# Nanobody variants against a DsrE family protein

The nanobody covered a patch of its target, a DsrE family protein, that ran from a helical face across a short loop to a neighbouring β-strand. The patch mixed hydrophobic side chains, charged groups and exposed backbone. All structures and outcomes here were computed, and none was tested in the laboratory.

Target sequence: MRLGIIISQTNPETNWNAFRLANFAIKEGDEVKIFLIGEGVEYEASNSEKFNIQEQVAEFLKSDKAEIMACGTCLKLRKQEETNTCPMSTMKDLYTLIRECDKILTF

Starting nanobody: EVQLVESGGGLVQPGRSLTLSCAASGSISRSDFMGWYRQAPGKQRELVAAIYRDVLIYADSVKGRFTISRDNAKNSIYLQMNSLRPEDTALYYCARTVPFAANSRYWGQGTQVTVSS

Co-folded model of the target and the binder:
Amino acid sequence: MRLGIIISQTNPETNWNAFRLANFAIKEGDEVKIFLIGEGVEYEASNSEKFNIQEQVAEFLKSDKAEIMACGTCLKLRKQEETNTCPMSTMKDLYTLIRECDKILTF
Amino acid sequence: EVQLVESGGGLVQPGRSLTLSCAASGSISRSDFMGWYRQAPGKQRELVAAIYRDVLIYADSVKGRFTISRDNAKNSIYLQMNSLRPEDTALYYCARTVPFAANSRYWGQGTQVTVSS
Repeated sequence: MRLGIIISQTNPETNWNAFRLANFAIKEGDEVKIFLIGEGVEYEASNSEKFNIQEQVAEFLKSDKAEIMACGTCLKLRKQEETNTCPMSTMKDLYTLIRECDKILTF
Repeated sequence: EVQLVESGGGLVQPGRSLTLSCAASGSISRSDFMGWYRQAPGKQRELVAAIYRDVLIYADSVKGRFTISRDNAKNSIYLQMNSLRPEDTALYYCARTVPFAANSRYWGQGTQVTVSS
């Protein structure tokens, strides 16, 4: 199936498990698309040895069936200075994901 | 526009070493998933080594013999291949996956590595 996962927060155990589920689904033959929105664009900020999110992301990115998308506006607001880009383009990408995936999960 | 150019392949005897290089036409980022894949005749392309941020990945068959590295200043990744074996014979490809750009995986043309007596 085509599985969509929306990540909206920075809790390390939650995000670690979200990527573990994503990796399991890839092994089962699913396509998995992850969309990072809001605080979720910082999903690796709380990476640790106990909850090694970077390892799970690296495993995820090995597959041609894996995709990570992020709210462009949310990334720019958090990277440096402030770019007031239109949030509508972010909503279009999320809307497309919802229409294309067979199942959607939110973490 | 992203182009990847591999170099360093060749014919070598078993037990010898080679260094493969992959130069990207544009800037590479720590958040790019970059790696080396290989394809032997009649086999599927397989991952050999990859680098993502601080994470290094190696296929079991090359652990301890191969080392991947990245030089962002030169927009390049490298594969140091030591203790080469005949089963390492393959066409080696550099690949780049750019996160947040919908399935943007880019491939080089490949460089042949042949390990033979």

At the start, binder Phe33 in CDR1, framework Leu47, and Tyr52, Val55 and Ile57 in CDR2 lay along the target helix spanning Gln54 to Lys62. Binder Tyr52 and Arg53 engaged target Glu44, while CDR3 reached the strand at target Ile68. Each candidate was made from, and compared with, the best design so far, called the parent.

## 1. Y52H+V55W

The Y52H+V55W variant showed far poorer predicted binding and could not be placed reliably. In the parent, Tyr52 hydrogen-bonded to target Glu44 and covered Val57, Ala58 and Leu61, with binder Val55 on the same helix. Histidine may have been too short or tryptophan too bulky, but neither was tested alone.

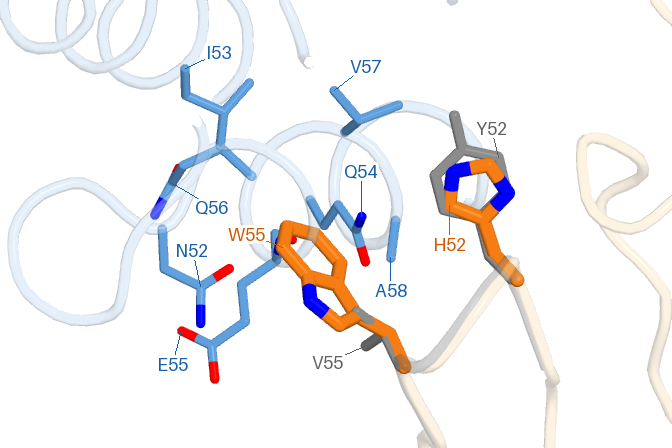
Y52H+V55W laid onto the parent's pose, with old side chains gray, new ones orange, and target residues, including Gln54, Glu55, Val57 and Ala58, blue. These views use one predicted model apiece and draw its polar contacts as dashes; the text goes by what most predictions agree on, which may be fewer bonds.

## 2. F100G

F100G left the nanobody a stronger predicted binder, and this candidate became the parent. The CDR3 phenylalanine had rested against target Leu36, Ile68, Met69 and Ala70. Glycine gave up that packing but kept the backbone hydrogen bond to Ile68 and also paired with Ala70, while binder Ala102 bonded to the backbone of target Pro87. Removing the ring probably let the main chains approach more closely.

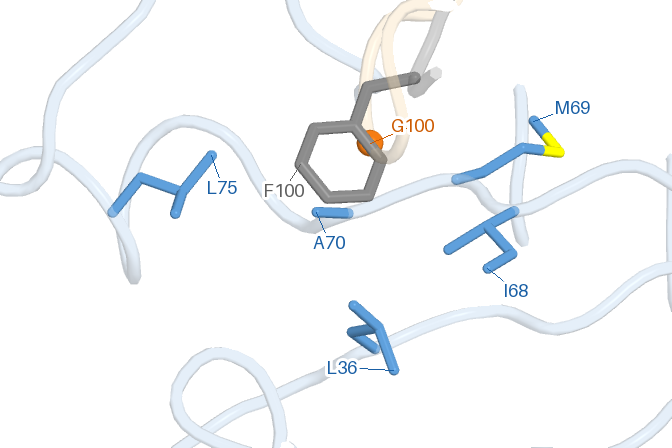
F100G beside target Leu36, Ile68, Met69 and Ala70.

## 3. I57K

For I57K, binding was expected to fall sharply, and no dependable pose emerged. Binder Ile57 had leaned on target Ala58 and Lys62. Lysine likely spoiled that nonpolar contact and brought like charges together.

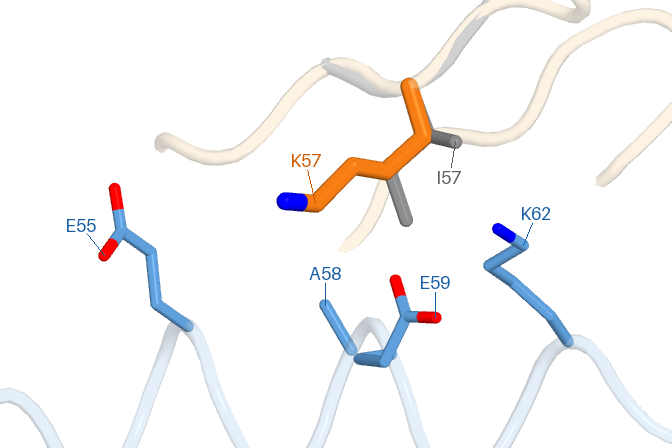
I57K laid onto the parent's pose, near target Glu55, Ala58, Glu59 and Lys62.

## 4. R105Y

All told, the R105Y variant was predicted to bind much more weakly, and its placement was uncertain. Arg105 in CDR3 had formed a salt bridge with Asp64 in the target's loop. Neutral tyrosine could not supply that charge, which plausibly explained the drop.

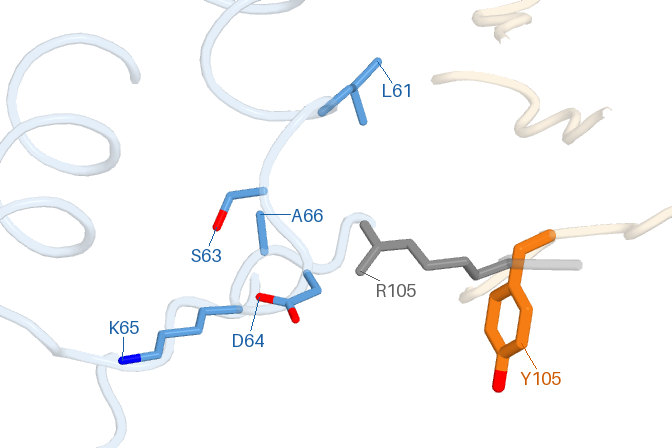
R105Y near target Leu61, Ser63 and Asp64.

## 5. F33A+G100V

The F33A+G100V variant showed much poorer computed binding, with no trustworthy pose. Alanine removed the binder ring that had covered target Ala58, Leu61 and Lys62. Valine put a branched side chain where binder Gly100 had paired with target Ile68 and Ala70. Either mutation could have been responsible.

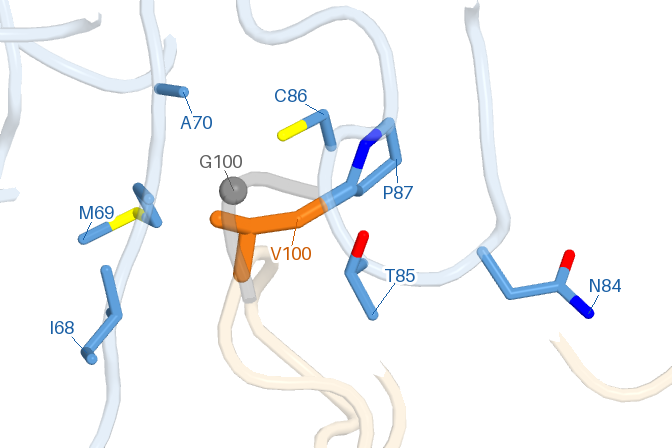
G100V beside target Ile68, Met69, Ala70 and Cys86.

## 6. V55K+T97R

V55K+T97R left the nanobody a far weaker predicted binder whose position was unresolved. Binder Val55 had sat against target Gln54 and Ala58, while Thr97 in CDR3 only grazed target Leu61. Long, charged side chains may have fitted poorly beside this nonpolar stretch, though their effects were not separated.

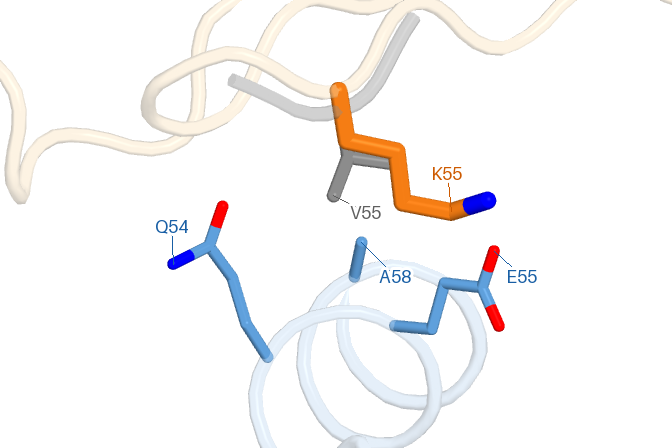
V55K laid onto the parent's pose, near target Gln54, Glu55 and Ala58.

## 7. I57L+A101R

With I57L+A101R, predicted binding improved over the parent, and both mutations were carried forward. Binder Leu57 kept the contact with target Ala58 but, in this model, not Lys62. In CDR3, Ala101 had touched target Cys86, whereas Arg101 paired its backbone with target Ile68. Binder Pro99, Ala102 and Asn103 gained contacts with target Leu61, Met69 and Glu67 respectively, although Ala102 lost its bond to Pro87. A better-seated CDR3 may have helped, but neither mutation could be credited alone.

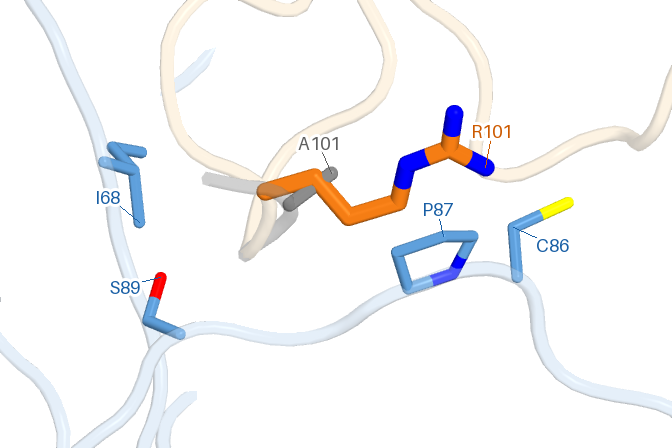
A101R near target Ile68, Cys86, Pro87 and Ser89.

## 8. F33S+P99L

For F33S+P99L, binding was expected to fall steeply, and the complex could not be modelled with confidence. Binder Phe33 and Pro99 had both met target Leu61. Serine removed the aromatic cover from the helix, and leucine may have loosened CDR3. Phe33 had also been lost in candidate 5, which suggested, without proving, that the ring mattered.

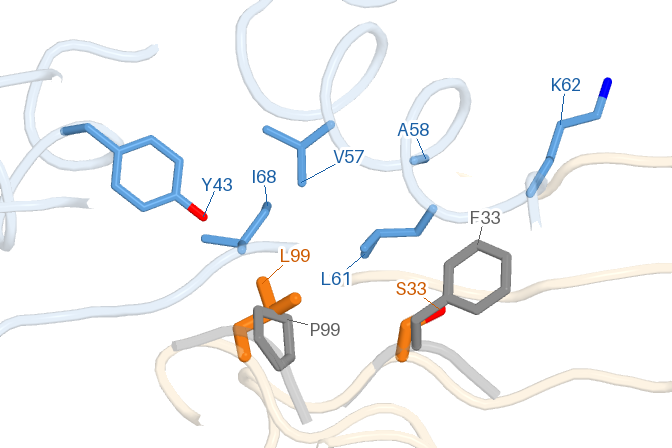
F33S+P99L near target Tyr43, Ala58, Leu61, Lys62 and Ile68.

## 9. R53D+R101P

Overall, the R53D+R101P variant was predicted to bind far more weakly and found no convincing pose. Binder Arg53 had made a salt bridge with target Glu44, which aspartate would probably repel. Binder Arg101 had paired with the backbone of target Ile68, and proline, rigid and lacking an amide hydrogen, may have disrupted that pairing.

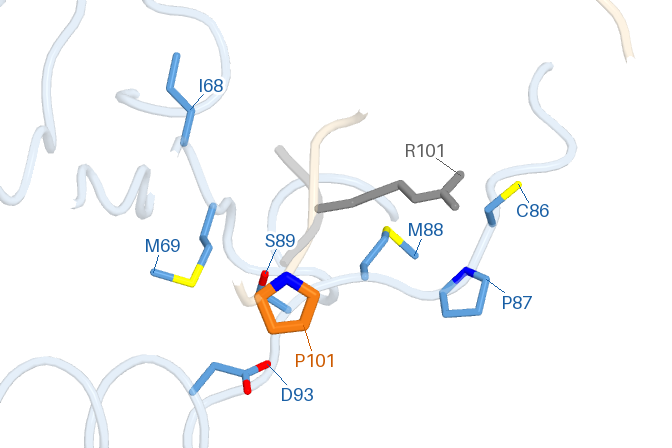
R101P laid onto the parent's pose, near target Ile68, Met69 and Cys86 to Ser89.

## 10. V98I+S104G

The V98I+S104G variant showed better predicted binding and became the parent. Neither CDR3 position had touched the target consistently, and now Ile98 merely brushed target Met88, and Gly104 target Glu67. Binder Gly100 and Ala102 gained hydrogen bonds from their backbones to target Ser89, while binder Arg101 lost its bond to Ile68. The pair's benefit therefore seemed indirect, perhaps arising from loop shape.

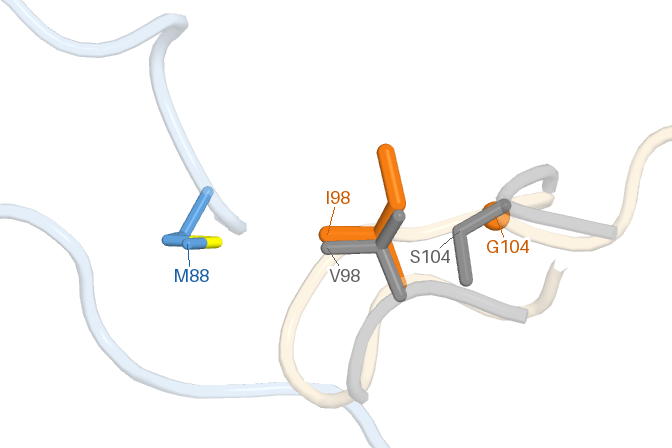
V98I+S104G with target Met88.

## 11. R53S

R53S left the nanobody a weaker predicted binder. Serine hydrogen-bonded to target Gln54 but forfeited arginine's salt bridge and packing with Glu44. Binder Ser31 picked up a hydrogen bond to that glutamate, while binder Tyr52 stopped packing against it. Neutral hydrogen bonds apparently did not make up for the charge pair.

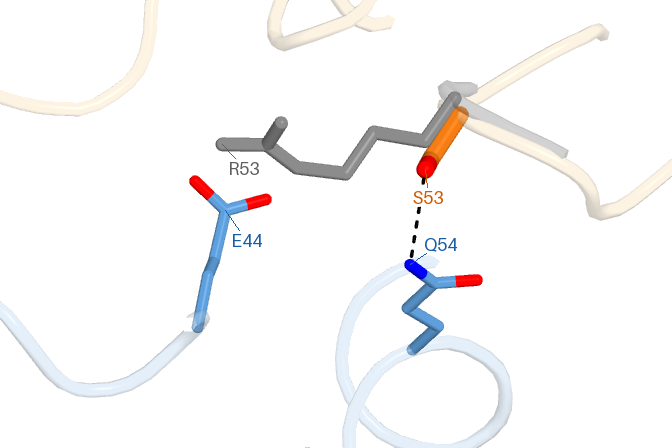
R53S with target Glu44 and Gln54.

## 12. Y52W

For Y52W, binding was expected to fall. Tryptophan still covered target Glu44, Val57, Ala58 and Leu61 and also reached Gln54, which binder Arg53 no longer touched. Tyrosine's hydrogen bond to Glu44 disappeared, suggesting that the hydroxyl was worth more than extra ring surface.

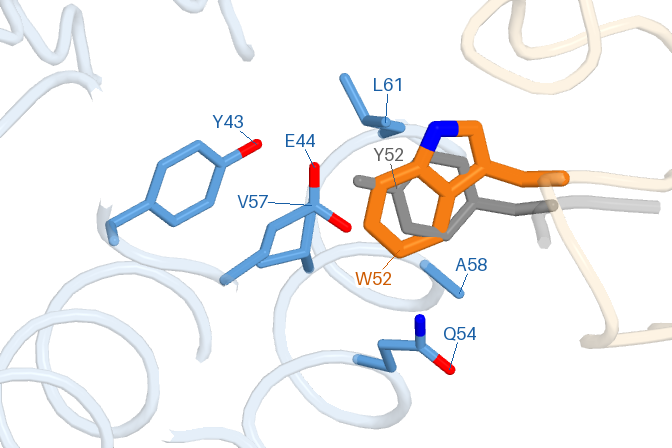
Y52W among target Glu44, Gln54, Val57, Ala58 and Leu61.

## 13. V55L

With V55L, predicted binding held about steady, and the parent was retained. Leucine touched target Gln54 but lost valine's contact with Ala58. Binder Tyr52 and Arg53 also lost packing against target Leu61 and Glu44 respectively. The contacts did not explain why these losses cost so little.

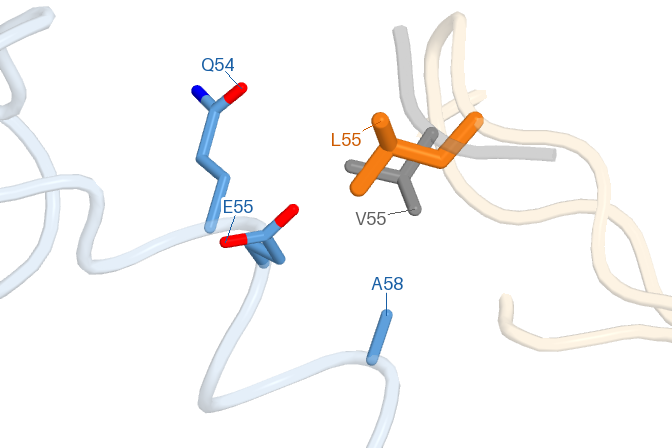
V55L beside target Gln54, Glu55 and Ala58.

## 14. G104H

The G104H variant showed far poorer predicted binding. Binder Gly104 had skimmed target Glu67, and histidine made no lasting contact. Elsewhere, hydrogen bonds vanished between binder Gly100 and target Ser89, and between framework Tyr37 and the backbone of target Lys62. The larger residue may have disturbed a CDR3 conformation that glycine allowed.

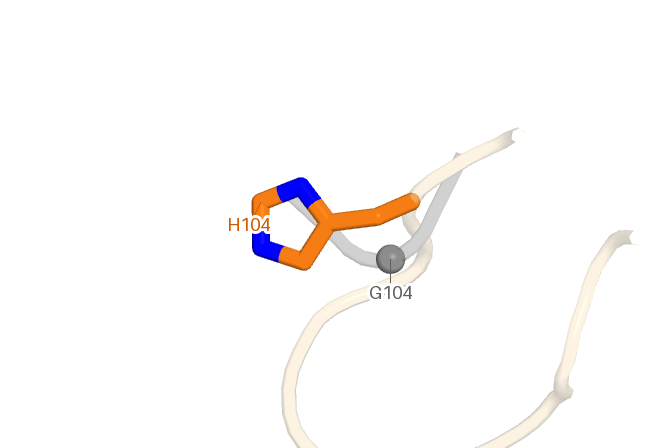
G104H, with no target residue near enough to be drawn.

## 15. A102V+R105K

A102V+R105K left the nanobody a weaker binder in the prediction. Val102 kept alanine's contact with target Met69 and added Asp93, but binder Gly100 lost its backbone pairing with target Ser89. Binder Lys105 only skirted the target, without arginine's salt bridge to Asp64 or hydrogen bond to the Leu61 backbone. These polar losses probably outweighed the added packing.

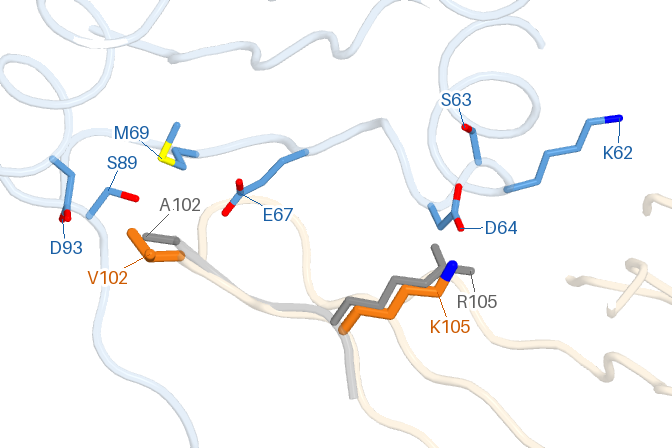
A102V+R105K near target Lys62, Asp64, Met69, Ser89 and Asp93.

## 16. P99G+R105K

For P99G+R105K, binding was expected to fall greatly, and the pose shifted. Binder Pro99 had lightly touched target Tyr43, Leu61, Ile68 and Met88, whereas glycine held no steady contact. Lys105 again lacked arginine's polar bonds, and binder Tyr37 and Gly100 lost hydrogen bonds to target Lys62 and Ala70 respectively. A floppier CDR3 may have compounded the loss of arginine.

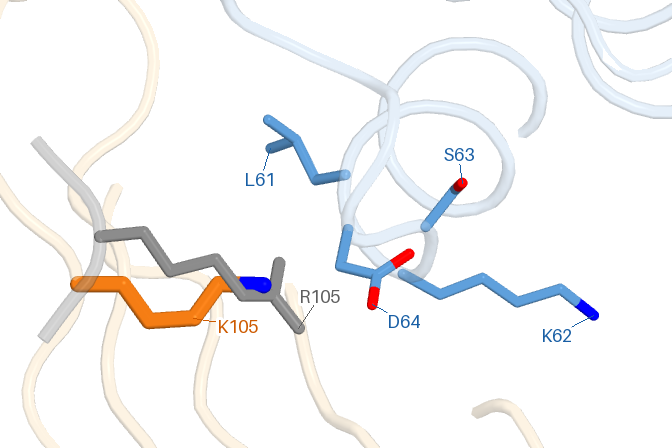
R105K beside target Leu61, Lys62, Ser63 and Asp64.

## The best design and what the target favored

Candidate 10 was the best overall, carrying I57L+V98I+F100G+A101R+S104G. Its predicted binding was far better than the starting nanobody's, and its interface was modelled with moderate confidence.

Final sequence: EVQLVESGGGLVQPGRSLTLSCAASGSISRSDFMGWYRQAPGKQRELVAAIYRDVLLYADSVKGRFTISRDNAKNSIYLQMNSLRPEDTALYYCARTIPGRANGRYWGQGTQVTVSS

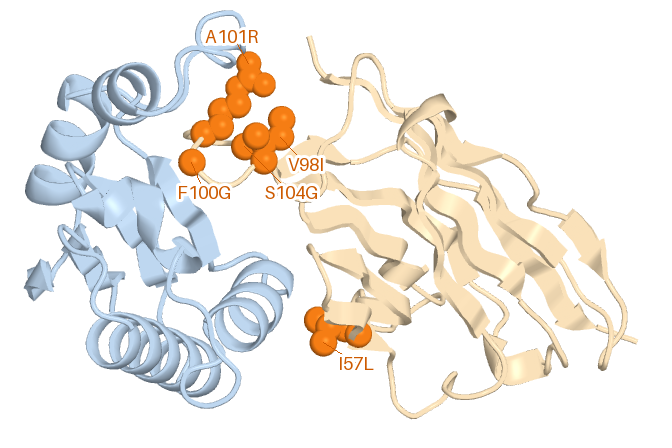
The final complex, with the target pale blue, the binder pale orange, and side chains that differ from the start as orange spheres.

On the helical face, the predictions favored an aromatic Phe33 and medium-sized aliphatic residues at binder positions 55 and 57, around target Ala58. Target Glu44 was best served by a hydrogen bond from binder Tyr52 and a salt bridge from Arg53, and target Asp64 by binder Arg105. Along the strand and at target Ser89, they favored hydrogen bonds from the CDR3 backbone, with glycine at binder positions 100 and 104 and, less certainly, Pro99 and Ala102.

They disfavored lysine at binder position 57, tryptophan at 52, bulk at 100 or 104, and the loss of either salt-bridging arginine.